The target is a PH domain-containing protein from Dikarya.

Target sequence: MSSIWTALIRTHHITSRKKVGKLRSAASNHDIYALLRSGGCPGIMYCEGSESGVKDWVADVQRLRYKDFQLVKKAAEKQSDDDDDDGNGGGHGHGRRKSEINNRDEGGRLEEVGSVKEFGACMAERGVTRWWRNGMGYVHDD

Starting binder: MTNREFFREVAEEVYRMADEYEREAERFAPLSPRIKRVLKQIRALANEIKEYLKNPNASNEKFYAMQDEQNEKMAEFRELIAEAKAAQ

Predicted structure:
């Protein structure tokens, strides 16, 4: 039973379709799920997968030299909302329901959203709202 | 880089993008009243963001919400230009 790891990255923009293509290939190669806020400011990247997959993903992002790259949440074990052990086997273990995990695996793919609001909704679906809000600086109001 | 430095750079980028959008629009389409209104809204929001960042109590959450609104206006602008190009 391997642990699930996550990381969160902020950049100025994610607008290069060539670089996004490389990140999509990297997600496949490292068998991780990636979510990007692309097309505007700021660029945001979430990833989820094995320890080695997440660490390798972060290294790949760093090699692409995105402007103002900042690892706002270091690669670490996933911090689920409320740490509800009873919910572990319930409907929100690992953040969302999956069909086709075995077929295309929930790792190995990259999704894009066009807003921070949408990104936050996805983080809630994956059960990491508190972790996400800490990474974005929401819980420290000035 | 600090969060403050990051937000300042983003705000400056927004101003540059508004100027780039106006130049782009003038090259490809007559500026309809609707396009002019959206450009005015983009500039007004950019000024609001710039002024908000002068506030020592500025919050990250409010900044990102303002950026989402700005990006929606930029998307509206792009749609209007695409419509104008298609009508030519």
């Amino acid at each position: 039973m391997s642990s699930i790891w996550t990381a969160l990255i902020r950049t100025h923009h994610i607008t290069s379709r060539k670089k996004v293509g490389k990140l999509r290939s990297a997600a496949s190669n490292h068998d991780i799920y990636a979510l990007l806020r692309s097309g505007g400011c700021p660029g945001i990247m979430y990833c989820e997968g094995s320890e080695s997959g997440v660490k390798d993903w972060v290294a790949d992002v760093q090699r692409l030299r995105y402007k103002d790259f900042q690892l706002v949440k270091k690669a670490a074990e996933k911090q689920s909302d409320d740490d509800d052990d009873d919910g572990n086997g319930g409907g929100h273990g690992h953040g969302r329901r999956k069909s086709e995990i075995n077929n295309r695996d929930e790792g190995g793919r990259l999704e894009e959203v066009g807003s921070v609001k949408e990104f936050g909704a996805c983080m809630a679906e994956r059960g990491v709202t508190r972790w996400w809000r800490n990474g974005m600086g929401y819980v420290h109001d000035d | 880089m600090t969060n403050r430095e990051f937000f300042r750079e983003v705000a400056e980028e927004v101003y540059r993008m508004a100027d780039e959008y106006e130049r782009e629009a003038e090259r490809f389409a007559p500026l309809s009243p609707r396009i002019k209104r959206v450009l005015k809204q983009i500039r007004a929001l950019a000024n609001e963001i710039k002024e908000y960042l002068k506030n020592p109590n500025a919050s990250n959450e409010k900044f990102y919400a303002m950026q989402d609104e700005q990006n929606e206006k930029m998307a509206e602008f792009r749609e209007l230009i695409a419509e104008a190009k298609a009508a030519q």

All structures and shifts in binding described here are computed predictions, and none has been measured.

## Round 1: M1P

The starting binder is the first template, the best design so far against which a change is judged. Its M1, in a loop, only grazes target D68 and Q70. True or false: the M1P variant is predicted to outperform the template in binding the target.

Result: True, it is expected to outperform it. P1 rests against target D68, and its backbone hydrogen-bonds to target Q70. Proline's rigid ring may steady the chain end. M1P joins the template.

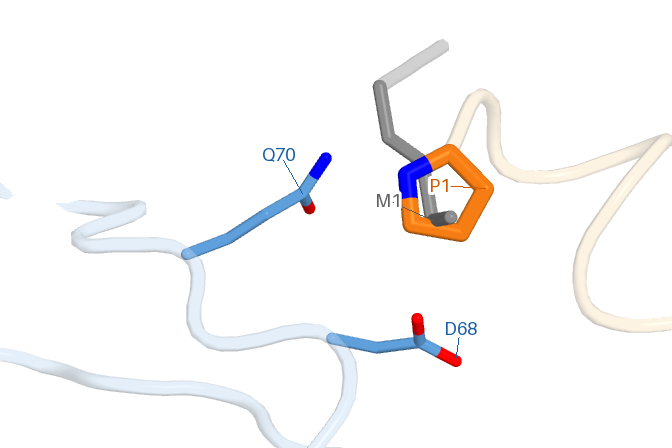
M1P beside target D68 and Q70, with the old side chain gray, the new one orange and target residues blue. In every panel, a dashed line is a polar contact in that particular model; the discussion ignores those that don't recur across predictions.

## Round 2: E13L

Binder E13, in helix 1, hydrogen-bonds to target H12 and forms a salt bridge with target K67. Rate E13L for predicted binding: helps, hurts, or neutral?

Result: Neutral, so the template keeps E13. L13 lies against target H12 and H13, while binder E9 picks up a hydrogen bond to H12. These gains may offset the lost polar contacts.

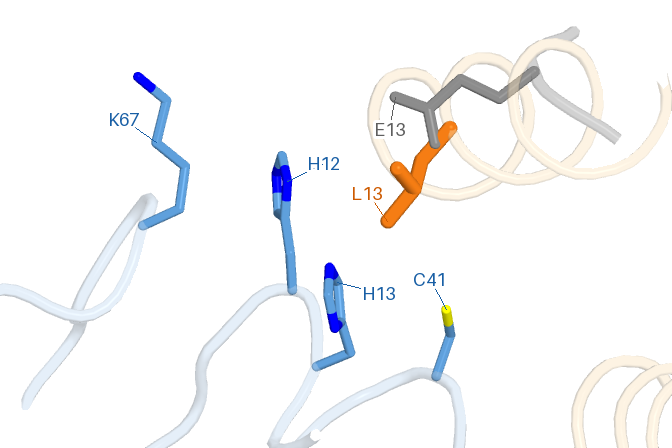
E13L with target H12, H13, C41 and K67.

## Round 3: Y64H

Binder Y64, in helix 3, hydrogen-bonds to target R10 and nestles among target P42, V116, M136 and Y138. What does Y64H do to predicted affinity?

Result: Reduces it sharply, and Y64 stays. The variant cannot be placed reliably on the target, so its contacts are unknown. The smaller, more polar histidine may be a poor match for this largely nonpolar patch.

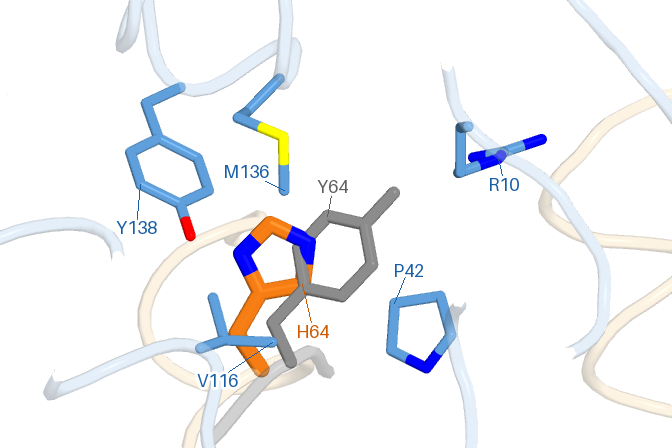
Y64H laid onto the template's pose, with target R10, P42, V116, M136 and Y138.

## Round 4: V10M

In helix 1, binder V10 touches target H12 and C41. True or false: the V10M variant would beat the template in modelled binding.

Result: False, it is predicted to underperform, and V10 stays. M10 keeps those neighbors and also reaches target P42. Elsewhere, binder P1 settles against target Q70, and binder Y64 hydrogen-bonds to the backbone of target M136. These added contacts do not explain the decline.

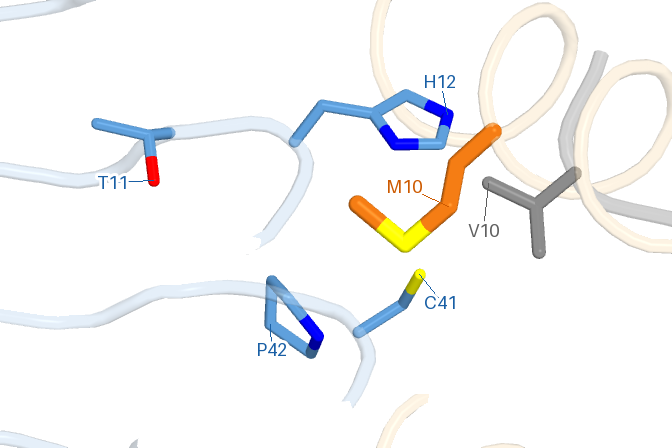
V10M with target T11, H12, C41 and P42.

## Round 5: E61F

Binder E61, in helix 3, forms a salt bridge with target R133 and leans on target Y138. Does E61F help, hurt, or leave predicted binding unchanged?

Result: It hurts badly, and E61 stays. F61 still meets Y138 but cannot form the salt bridge. Binder Y64 loses its hydrogen bond to target R10, though it gains one to the backbone of target M136. The bulky ring may both sacrifice a charge match and disturb its neighbor.

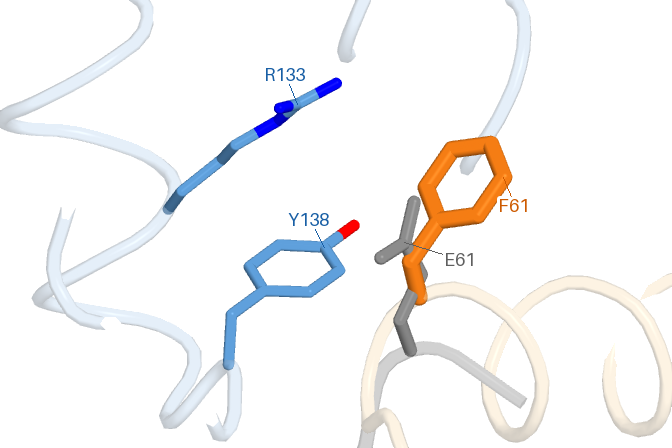
E61F with target R133 and Y138.

## Round 6: N60A

Binder N60, in helix 3, hydrogen-bonds to the backbone of target M136 and lies against target G137 and Y138. A basic question: what does N60A do to computed affinity?

Result: Raises it, and N60A joins the template. A60 still touches G137 and Y138, although the hydrogen bond is gone, as is binder E61's salt bridge. Binder F6, E13 and V14 gain contact with target Q70, H13 and C41, respectively. A smaller side chain here may let helix 1 seat better.

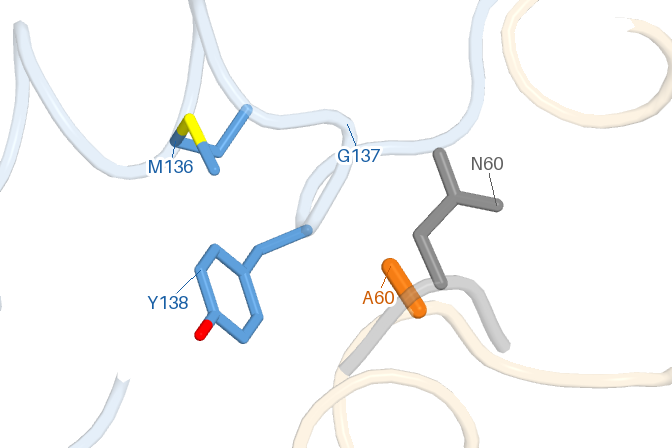
N60A with target M136, G137 and Y138.

## Round 7: Y64L

Binder Y64 sits among target P42, V116, M136 and Y138, now hydrogen-bonding to both target R10 and the M136 backbone. True or false: the Y64L variant is expected to bind better than the template.

Result: False, it is predicted to fall far short, and Y64 stays. L64 touches the same nonpolar patch but makes neither hydrogen bond. The return of binder E61's salt bridge does not rescue it. Nonpolar contact alone seems insufficient here.

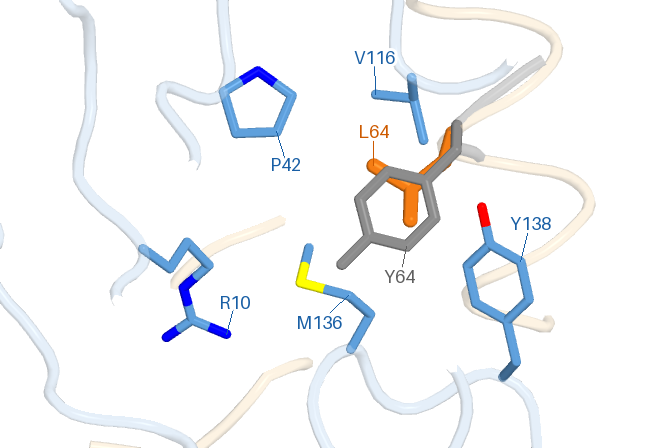
Y64L with target R10, P42, V116, M136 and Y138.

## Round 8: F7I

Binder F7, in helix 1, just brushes target R10 and M136. Rate F7I for modelled binding: helps, hurts, or neutral?

Result: Neutral, so F7 remains. I7 has no lasting contact with the target, and other binder residues show a mix of gains and losses. The original ring probably contributes little to the interface.

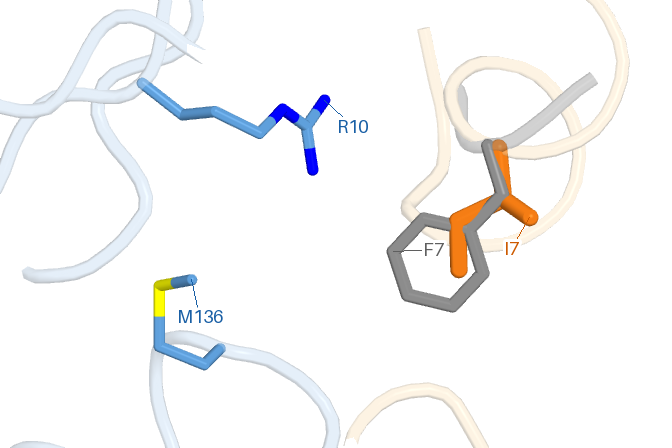
F7I with target R10 and M136.

## Round 9: Y64F

Y64F removes only the hydroxyl from binder Y64, which lies on the target's nonpolar patch and hydrogen-bonds to target R10 and the M136 backbone. What does this do to predicted affinity?

Result: Reduces it greatly, and Y64 stays. F64 still contacts target P42, V116, M136 and Y138, but the hydrogen bonds vanish, and binder F6, V10 and A60 also lose contacts. Because the ring is preserved, this points to the hydroxyl as a key part of tyrosine's contribution.

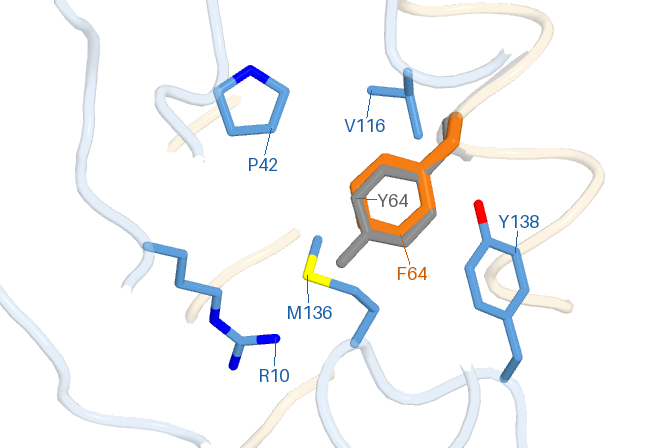
Y64F with target R10, P42, V116, M136 and Y138.

## Round 10: D68M

The binder's own D68, in helix 3, touches target S115 and V116 and hydrogen-bonds to the backbone of target V116 and K117. True or false: the D68M variant would surpass the template in computed binding.

Result: False, it is predicted to do far worse, and D68 stays. No dependable bound arrangement emerges. Aspartate likely accepts hydrogen bonds from exposed backbone NH groups at the start of a target helix, a role that suits methionine poorly.

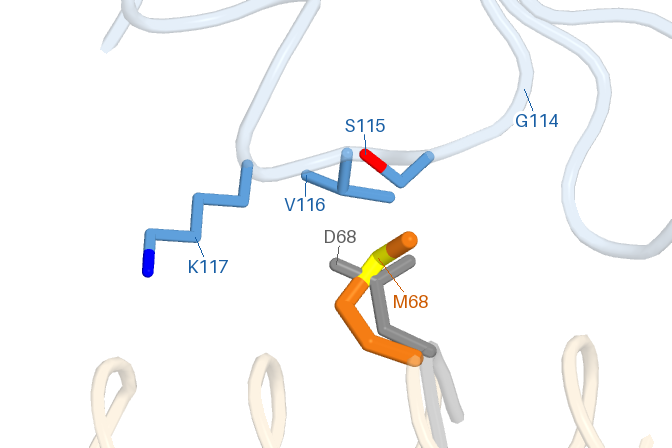
D68M superimposed on the template's pose, with target G114, S115, V116 and K117.

## Round 11: Q67M

Binder Q67, in helix 3, rests on target C41. How does Q67M rate for predicted binding: helpful, harmful, or neutral?

Result: Helpful, and Q67M joins the template. M67 touches the same cysteine, while binder A60 loses contact with target G137, so the contacts alone do not explain the gain. Methionine's nonpolar thioether may suit cysteine better than a polar amide does.

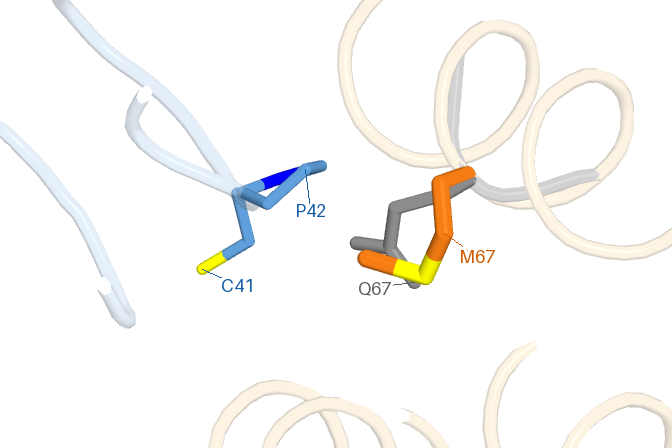
Q67M with target C41 and P42.

## Round 12: F77Y

Binder F77, in helix 3, makes no sustained contact with the target. What does F77Y do to expected affinity?

Result: Leaves it about the same, so F77 remains. Y77 does not engage the target either, and its added hydroxyl presumably has no partner there.

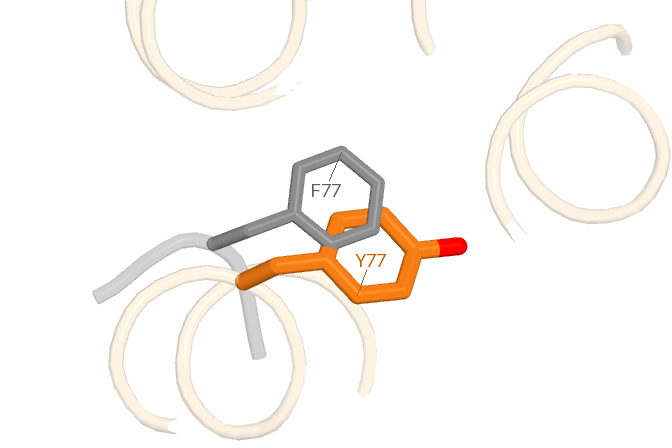
F77Y, with no target residue near enough to draw.

## Round 13: Y64I

Y64I puts a branched aliphatic side chain where binder Y64 meets target P42, V116, M136 and Y138 and hydrogen-bonds to target R10 and the M136 backbone. True or false: this variant is predicted to bind better than the template.

Result: False, it is expected to underperform by a wide margin, and Y64 stays. I64 keeps P42, V116 and Y138 but loses M136 and the hydrogen bonds. Isoleucine apparently lacks both the reach and the polar tip that this site favors.

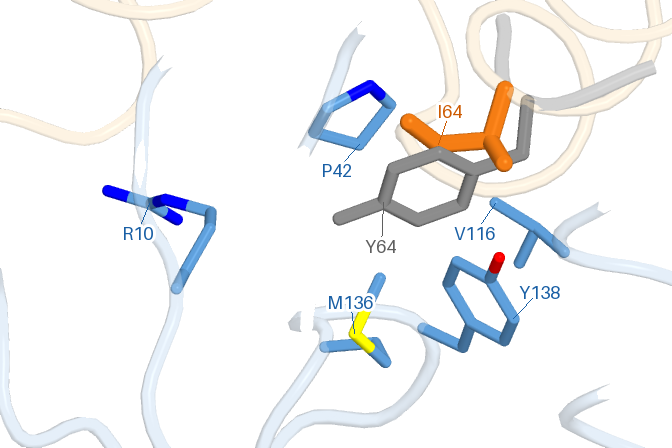
Y64I with target R10, P42, V116, M136 and Y138.

## Round 14: E9D

Binder E9, in helix 1, sits near target D68, which is also negatively charged. Rate E9D for computed binding: helps, hurts, or neutral?

Result: Neutral, so E9 remains. D9 is shorter but still holds a negative charge near target D68, so any repulsion probably persists. Binder V10 and E13 shift partners with no evident net effect.

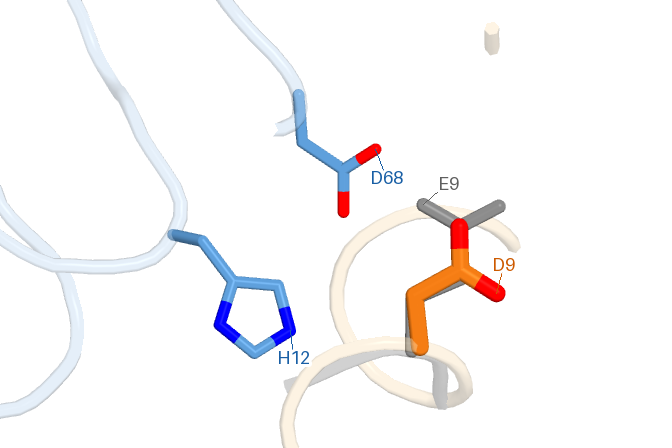
E9D with target H12 and D68.

## Round 15: S59R

Binder S59 lies in a loop and has no regular partner on the target. What does S59R do to modelled affinity?

Result: Leaves it essentially alone, and S59 remains. Despite its length and positive charge, R59 finds no stable target contact and probably stays in solvent.

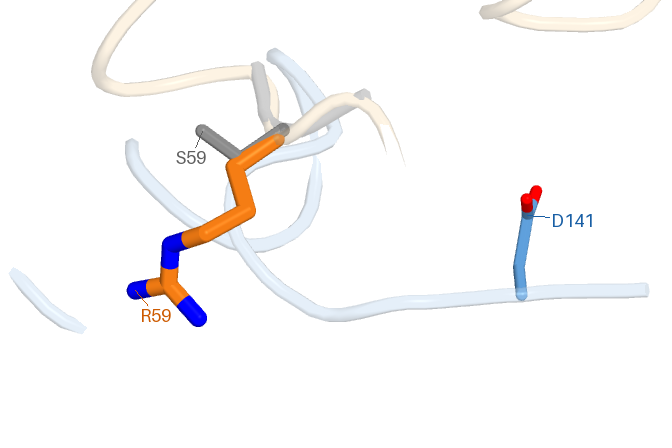
S59R with target D141.

## Round 16: F6L

Binder F6, in helix 1, presses against target R10, T11, P42 and Q70. True or false: the F6L variant would outdo the template in predicted binding.

Result: False, it is expected to be much weaker, and F6 stays. Of those partners, L6 retains only R10, and binder V10 loses touch with target H12. Leucine is nonpolar but seems unable to span the surface covered by the flat ring.

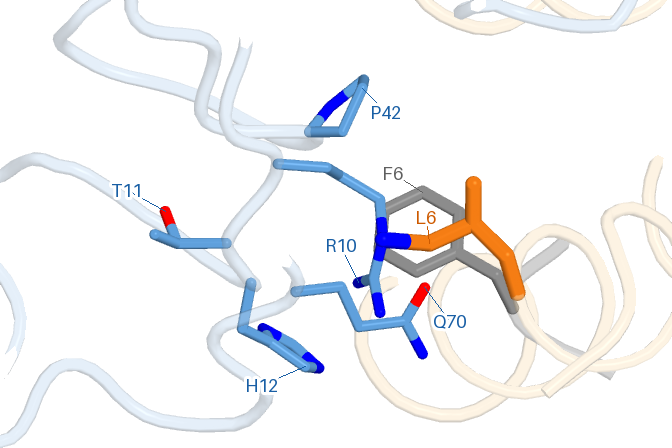
F6L with target R10, T11, H12, P42 and Q70.

## Round 17: F6Q

F6Q places a polar amide where binder F6 meets target R10, T11, P42 and Q70. Rate it for predicted binding: helps, hurts, or neutral?

Result: Hurts severely, and F6 stays. Q6 hydrogen-bonds to R10 and Q70 and lies against Q70, but loses T11 and P42. The new hydrogen bonds apparently cannot replace the ring's broad contact.

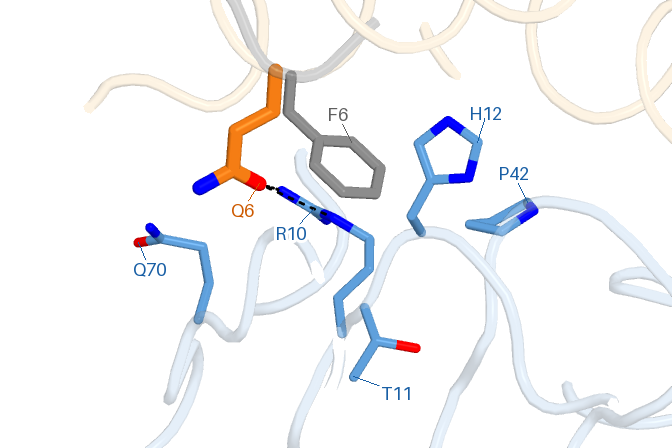
F6Q with target R10, T11, H12, P42 and Q70.

## The best design and what the target favors

The best design in the series is M1P+N60A+Q67M, which has a confidently modelled interface and is predicted to bind far better than the starting binder.

Final binder: PTNREFFREVAEEVYRMADEYEREAERFAPLSPRIKRVLKQIRALANEIKEYLKNPNASAEKFYAMMDEQNEKMAEFRELIAEAKAAQ

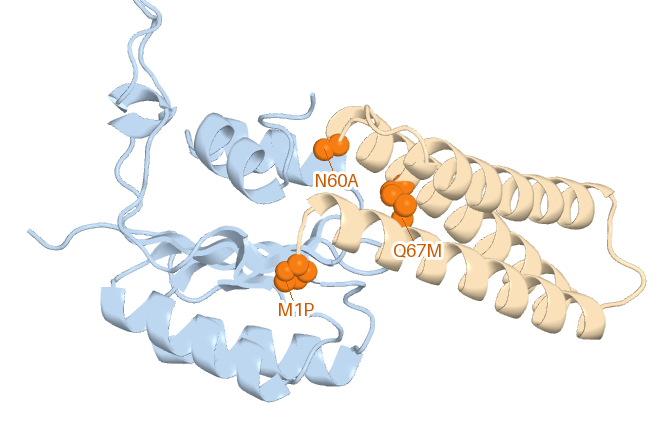
The final complex, with the target pale blue, the binder pale orange and the side chains of M1P+N60A+Q67M as orange spheres.

The predictions favor an interface carried by binder positions 6, 64 and 68. Position 6 favors phenylalanine, spread across target R10, T11, P42 and Q70. Position 64 favors tyrosine, which combines contact with target P42, V116, M136 and Y138 with hydrogen bonds to R10 and the M136 backbone. Position 68 favors aspartate, bonded to the backbone of target V116 and K117, although methionine is the only alternative tried.

Around this core, the predictions prefer proline at binder position 1 near target Q70, a small alanine at 60 beside target Y138, and a nonpolar methionine at 67 against target C41. The changes tried at binder positions 7, 9, 13, 59 and 77 make little difference.

They argue against removing the binder's ring at 6, hydroxyl at 64 or carboxylate at 68, and against phenylalanine in place of E61. Methionine in place of V10 carries a smaller predicted penalty, even though it touches more of the target.